The target is a bacterial protein containing a DUF7689 domain.

Target sequence: MIELMTAFPGLQNSIFEIKSPTDKKYNCIAWAAEDTNNFWWPERGCYWPRESPRIVTLDAFIAAFETLGFTTCENELYEEGFVKIAIFVKDDGSPTHAARQLPNGRWTSKCGRYKDIEHDLNALCGPKPAYGNIACYMRKPA

Starting binder, an 85-residue minibinder: HLSEEKKEEMKRAAAEILVLLRAEAKGDDIPEDVIDHLELRFMEAVENGDDEDIAESLLALIDLAAKKGIPEAEEFERFFRRVTQ

Predicted complex (target, then binder):
Amino acid sequence: MIELMTAFPGLQNSIFEIKSPTDKKYNCIAWAAEDTNNFWWPERGCYWPRESPRIVTLDAFIAAFETLGFTTCENELYEEGFVKIAIFVKDDGSPTHAARQLPNGRWTSKCGRYKDIEHDLNALCGPKPAYGNIACYMRKPA
Amino acid sequence: HLSEEKKEEMKRAAAEILVLLRAEAKGDDIPEDVIDHLELRFMEAVENGDDEDIAESLLALIDLAAKKGIPEAEEFERFFRRVTQ
């Protein structure tokens, strides 16, 4: 996407790599969940775990990842033996994005309907069209 | 079973809803990729000729419009009930 750096100014000063072909069958939430077969969103017509409420709130997103064995954790620091995710929210607290930590301590996420990228965690923060701020981290055993 | 006439009406409704959703996305927090995904579902249902999937995917568009407070959603809900039971 030629507008990736425009939408995410933090990528202009950060090393990033495009890691996958374009695919509309899954989104950033699914990618963080390691699911490339479903599009995860709490709306009708999308996949959402039955155990989580279908509402766009941080608590519902936390509940959705808890179905995969994630629990909230303190920070973004790499912990051997764990897979971490970060959930982004905009100013009103509504979730916008999720990213998954890689073994090298960098992060991966799907930016919109485009490709998966490897990026620095905060490179995607900022006001719209960026994803706001990170609201929480979660981890599960690897 | 959906008649070909009802399917054409549903395609027109989907196109109208998509325009309204995308206009609202620019001024609100509807993610564009969610709208793109629902559009893809509807288009694939139509291409496959799967009447149940056509109805389910249109309902998903209507429900999203209603949740986002798009005034036209009530008309589309009434339309949907009329053509599906």
């Amino acid at each position: 996407m030629i507008e990736l750096m425009t939408a995410f100014p933090g990528l202009q000063n950060s090393i990033f790599e495009i890691k996958s072909p374009t695919d509309k069958k899954y989104n950033c939430i699914a990618w963080a969940a390691e699911d490339t077969n479903n599009f995860w969103w709490p709306e009708r017509g999308c996949y959402w775990p039955r155990e989580s409420p279908r509402i766009v709130t941080l608590d519902a997103f936390i509940a959705a990842f808890e179905t995969l064995g994630f629990t909230t954790c303190e920070n973004e620091l790499y912990e051997e033996g764990f897979v971490k995710i970060a959930i982004f929210v905009k100013d009103d607290g509504s979730p916008t994005h999720a990213a998954r930590q890689l073994p090298n301590g960098r992060w991966t996420s799907k930016c919109g309907r485009y490709k998966d990228i490897e990026h620095d965690l905060n490179a995607l923060c900022g006001p719209k069209p960026a994803y706001g701020n990170i609201a929480c981290y979660m981890r599960k055993p690897a | 079973h959906l008649s070909e006439e009802k399917k054409e009406e549903m395609k027109r409704a989907a196109a109208e809803i998509l325009v309204l959703l995308r206009a609202e996305a620019k001024g609100d927090d509807i993610p564009e990729d969610v709208i793109d995904h629902l559009e893809l579902r509807f288009m694939e249902a139509v291409e496959n000729g799967d009447d149940e999937d056509i109805a389910e995917s249109l309902l998903a568009l209507i429900d999203l419009a209603a949740k986002k407070g798009i005034p036209e959603a009530e008309e589309f809900e009434r339309f949907f009930r009329r053509v599906t039971q």

The site is mostly loops, with aromatic F39 and W41 beside a stretch running through E43, R44, G45 and C46. Binder helix 2 lies across the aromatics and G45, while helix 3 meets target E43 and R44. All structures and effects on binding here are computed estimates, untested by experiment.

## Step 1: L59E

The L59E variant looks like neither a better nor a worse binder than the starting design in the prediction. On helix 3, leucine rests against target R44, and glutamate forms a salt bridge with it instead. Trading packing for charge pairing seems an even exchange, so the start remains the current lead.

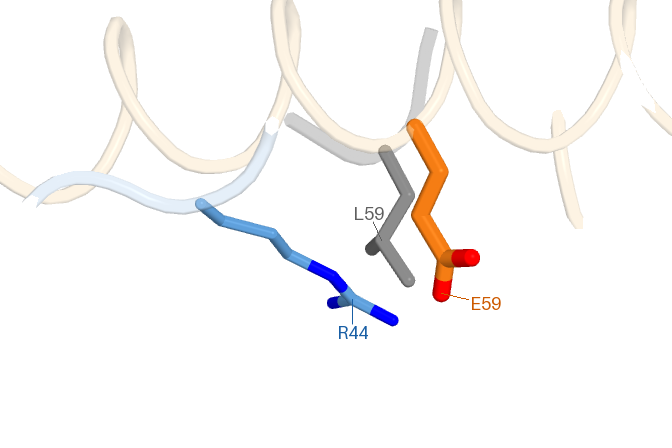
L59E beside target R44, with the old side chain gray, the new one orange and the target blue. Dashes in these pictures mark polar contacts in a single prediction; only those that persist from model to model count as bonds in the text.

## Step 2: L59R+D63E

L59R+D63E produces about the same predicted binding as the current lead. Binder R59 still packs against target R44 despite their like charges, and E63 keeps aspartate's salt bridge to it. Position 59 appears tolerant of either charge, but neither swap is kept.

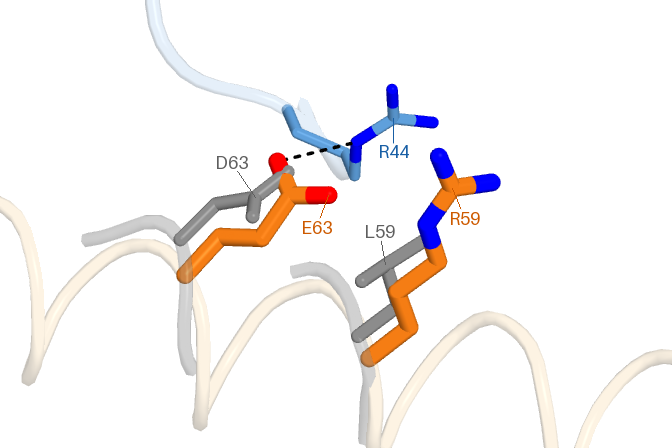
L59R and D63E beside target R44.

## Step 3: D33W+L64N

The predicted affinity conferred by D33W+L64N trails that of the current lead. On helix 2, aspartate fits against target F39 and G112, whereas tryptophan keeps F39 but trades G112 for W41. On helix 3, N64 gives up leucine's packing on target E43 for a hydrogen bond to the R44 backbone. Either swap could be responsible.

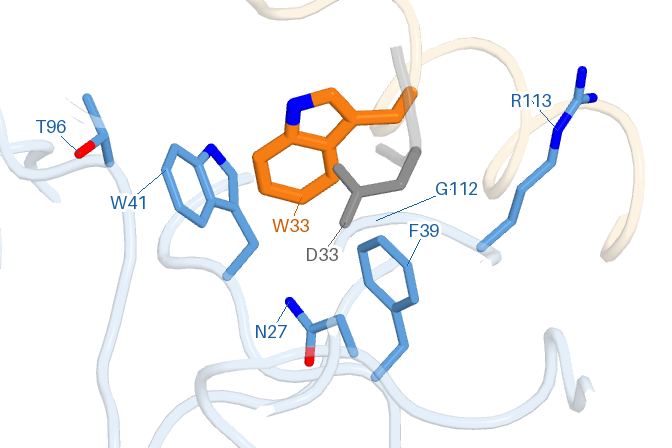
D33W near target F39, W41 and G112.

## Step 4: H37A

Computed against the current lead, H37A is negative for binding. Both histidine and alanine touch target F39 from helix 2, but a methyl group offers much less surface than a ring, which probably explains the loss.

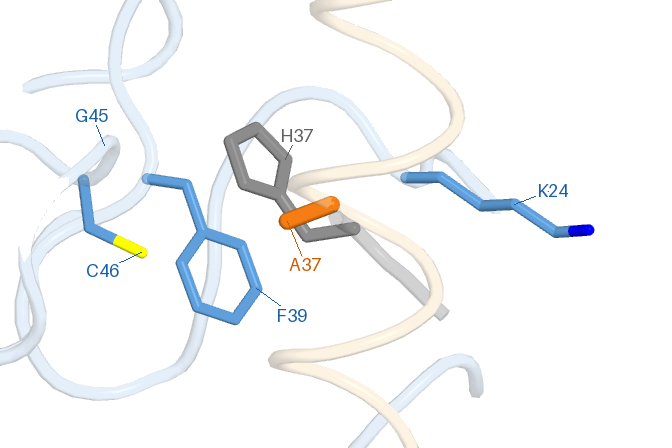
H37A near target F39, G45 and C46.

## Step 5: D28F+L38E

The binder bearing D28F+L38E is predicted to stick less well than the current lead. The pose shifts, and loop residue 28 goes from grazing target K128 to resting on target V56. Binder L38 packs against target G45, while glutamate only brushes that loop. A charge may suit this spot poorly, though the paired swap and shifted pose blur the cause.

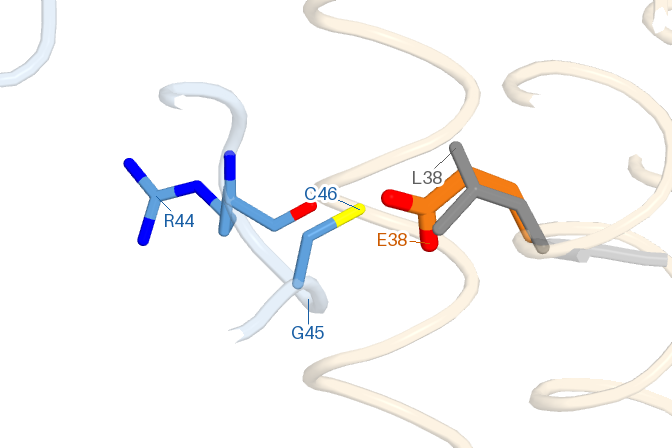
L38E near target R44, G45 and C46.

## Step 6: D36Y+K67W

Of the current lead and the D36Y+K67W variant, the better predicted binder is the lead. Binder D36 on helix 2 pairs with target R113, and K67 on helix 3 with target E43. Tyrosine instead packs on K24 and R113 and hydrogen-bonds to K24, while tryptophan meets target V56. These contacts apparently fail to repay the lost salt bridges.

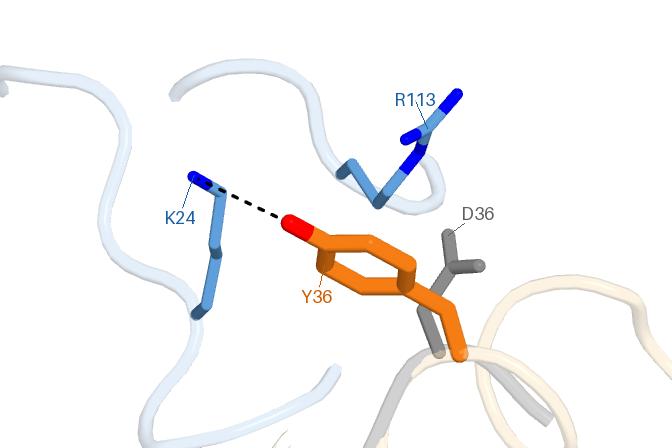
D36Y with target K24 and R113.

## Step 7: D33Y

The D33Y variant looks like a far worse binder than the current lead in the model. Tyrosine keeps target F39 but loses G112, as tryptophan did. The space between them seems better suited to a short side chain.

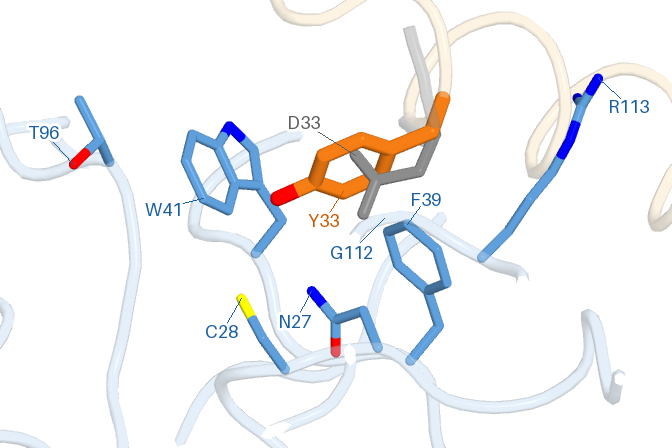
D33Y near target F39, W41, G112 and R113.

## Step 8: M43Q+E44R

M43Q+E44R produces tighter predicted binding than the current lead, and both swaps are carried forward. Neither helix 2 position touches the target steadily, before or after. Binder H37 gains a hydrogen bond to the target G45 backbone, but that also appears in losing variants, so the contacts leave the gain unexplained.

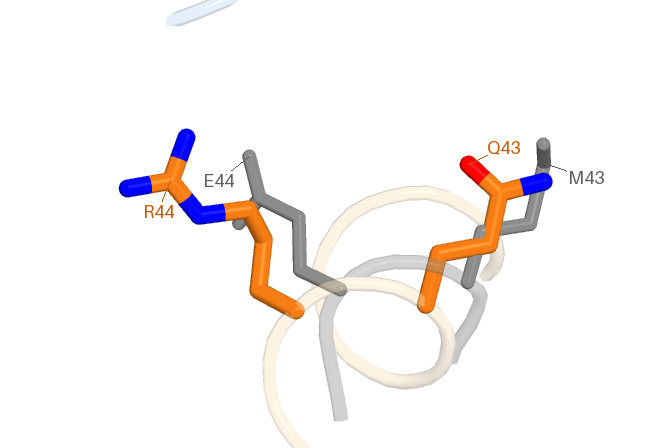
M43Q and E44R, with no target residue close enough to draw.

## Step 9: V34Y+K67L

The expected affinity conferred by V34Y+K67L falls far below that of the current lead. On helix 2, valine sits against target F39 and W41. Tyrosine keeps both, reaches E43 and C46, and hydrogen-bonds to the target R44 backbone, while L67 loses lysine's salt bridge to E43. Crowding or the lost charge pair could outweigh the added contacts.

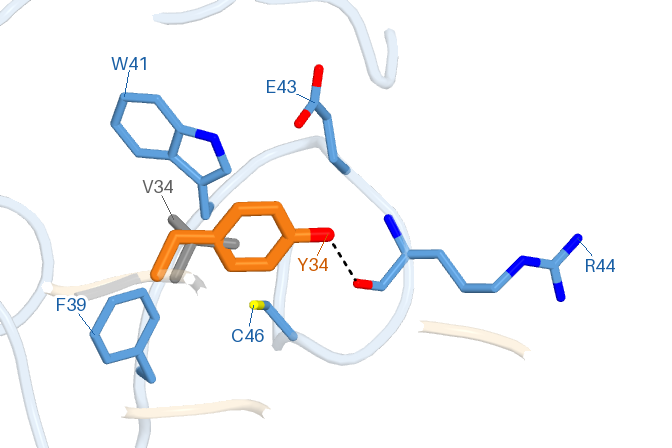
V34Y among target F39, W41, E43, R44 and C46.

## Step 10: H37N+L38S

Computed against the current lead, H37N+L38S is strongly negative for binding. Binder H37 now touches target F39 and C46 and hydrogen-bonds to G45, but asparagine retains only F39. Serine loses leucine's hold on G45. Smaller polar side chains probably leave this patch poorly covered.

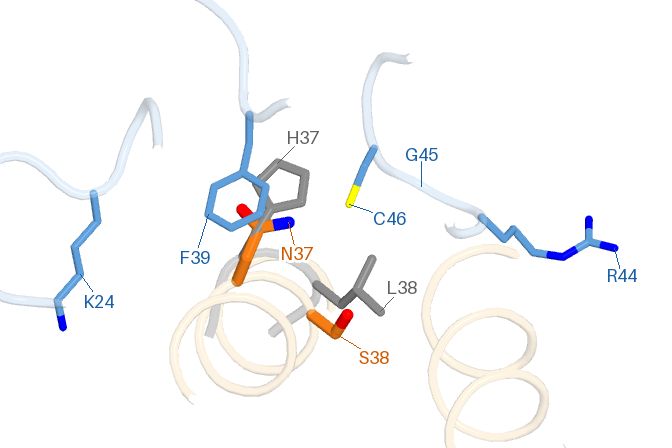
H37N and L38S near target F39, G45 and C46.

## Step 11: H37F

The binder bearing H37F is predicted to stick better than the current lead, and takes its place. Phenylalanine keeps target F39 and C46 but cannot make histidine's hydrogen bond to G45. A larger, nonpolar ring seems to be worth more here than that bond.

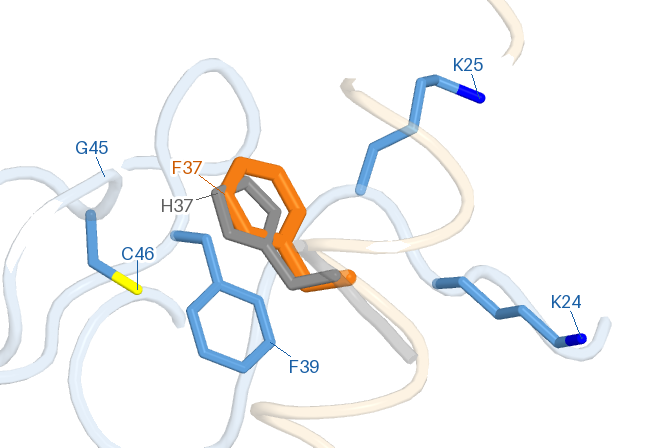
H37F near target F39, G45 and C46.

## Step 12: I30T+V34I

Between the current lead and the I30T+V34I variant, the prediction favors the lead. Position 30, on helix 2, makes no steady target contact either way, and I34 meets target F39 and W41 just as valine does. The extra carbon may fit poorly, but the contacts show no clear cause.

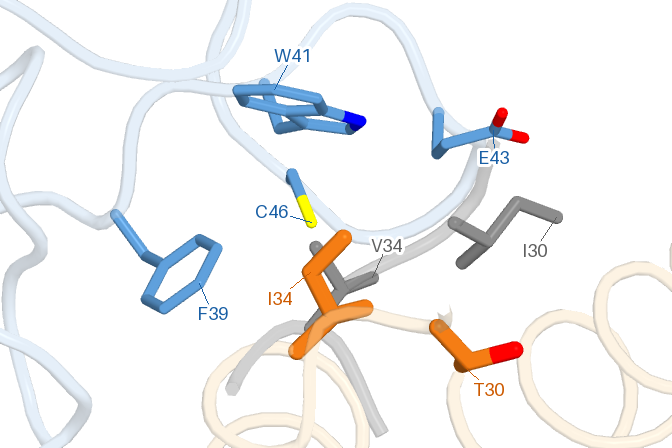
I30T+V34I, with target F39, W41, E43 and C46.

## Step 13: L38Y

In the model, the L38Y variant looks like a much poorer binder than the current lead. Tyrosine leaves target G45 for R44 and C46, hydrogen-bonding to the R44 backbone. Elsewhere, binder D29 loses its salt bridge to target K90, and D33 loses F39. Like glutamate and serine, tyrosine gives up leucine's close fit on glycine, which may be the shared problem.

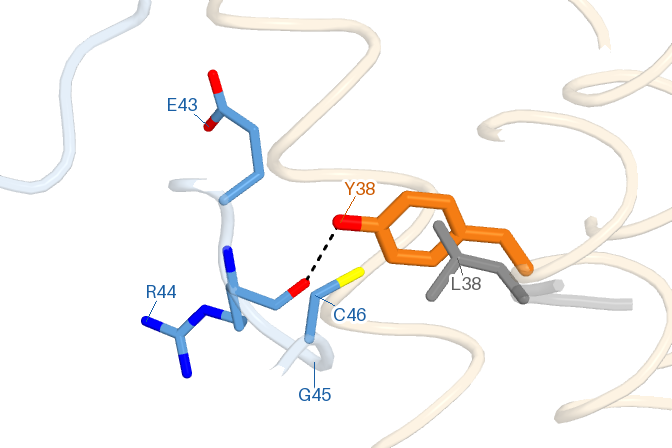
L38Y near target R44, G45 and C46.

## Step 14: D29M+I30T

D29M+I30T produces tighter computed binding and becomes the current lead. On helix 2, D29 pairs with target K90 but also lies near negatively charged D92. Methionine instead settles against target F8, Y114 and P129, a good match for its flexible, nonpolar chain. Binder T30 now packs on target W41 and T96 and hydrogen-bonds to the T96 backbone, while binder P31 leaves W41. Threonine made no steady contact in step 12, so the swaps may cooperate.

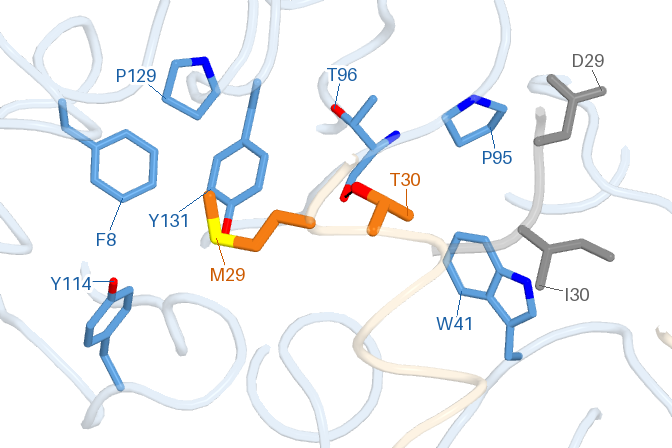
D29M and I30T near target F8, W41, T96, Y114 and P129, with the old binder laid onto the new pose.

## Step 15: F37I

The modelled affinity conferred by F37I trails that of the current lead by a wide margin. Isoleucine keeps target F39 but loses C46, and binder L40 loses target K24. Being hydrophobic is apparently not enough, and the flat ring's shape and reach seem to matter.

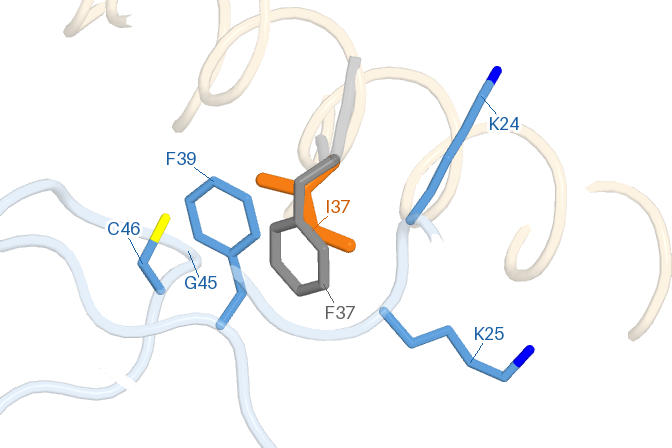
F37I near target K24, F39 and C46.

## Step 16: A23R

Computed against the current lead, A23R is flat for binding and is not kept. Neither alanine nor arginine engages the target steadily from this helix 1 position.

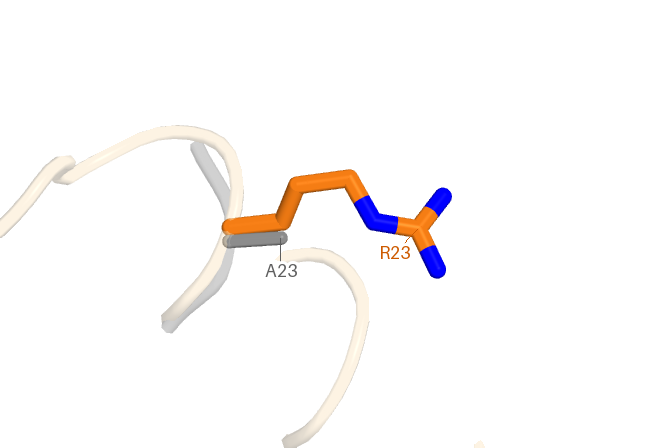
A23R, with no target residue close enough to draw.

## Step 17: V34L+L64V

The binder bearing V34L+L64V is expected to stick less well than the current lead. Binder L34 keeps valine's partners, target F39 and W41, while the shorter V64 barely reaches target E43, which leucine packs against. Lost packing at 64 or a poorer fit at 34 could be responsible.

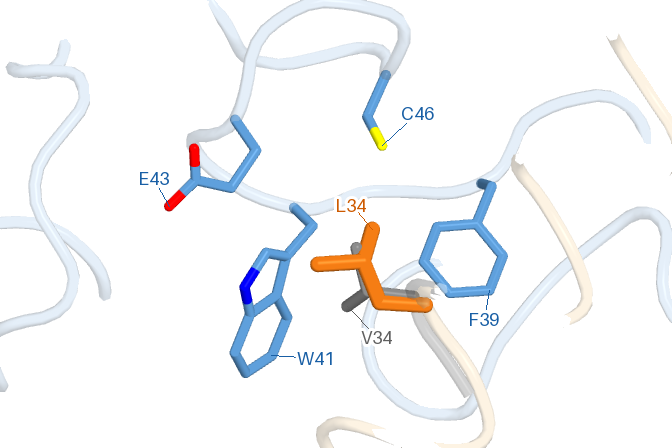
V34L near target F39 and W41.

## What the target wants

The best design comes from step 14 and carries D29M+I30T+H37F+M43Q+E44R. It is predicted to bind far better than the start, with a confidently modelled interface.

Final sequence: HLSEEKKEEMKRAAAEILVLLRAEAKGDMTPEDVIDFLELRFQRAVENGDDEDIAESLLALIDLAAKKGIPEAEEFERFFRRVTQ

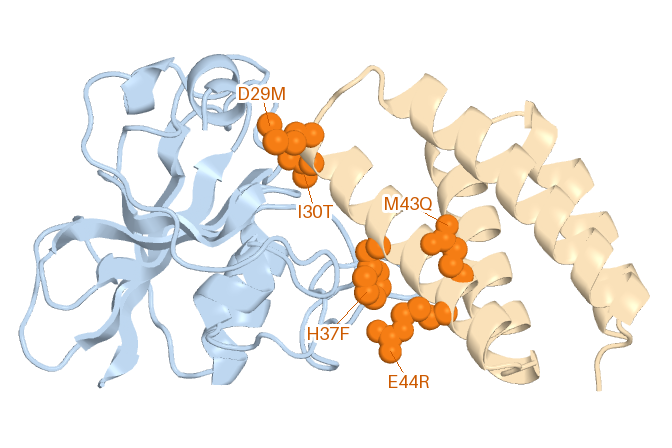
The final complex, with the target pale blue, the binder pale orange and side chains that differ from the start as orange spheres.

On binder helix 2, the predictions favor a nonpolar aromatic ring at 37 against target F39 and C46, and leucine at 38 against G45. They favor methionine at 29, meeting target F8, Y114 and P129, together with threonine at 30, meeting W41 and T96. Binder Q43 and R44 are favored as a pair, for unclear reasons. Compact side chains look best at binder 33 and 34, although every swap at 34 had a partner.

On helix 3, the predictions support keeping L64 and K67 against target E43, again from paired swaps only, while position 59 is permissive. They disfavor large aromatics at binder 33, 34 and 38, loss of the ring at 37, and giving up existing packing merely to add a hydrogen bond.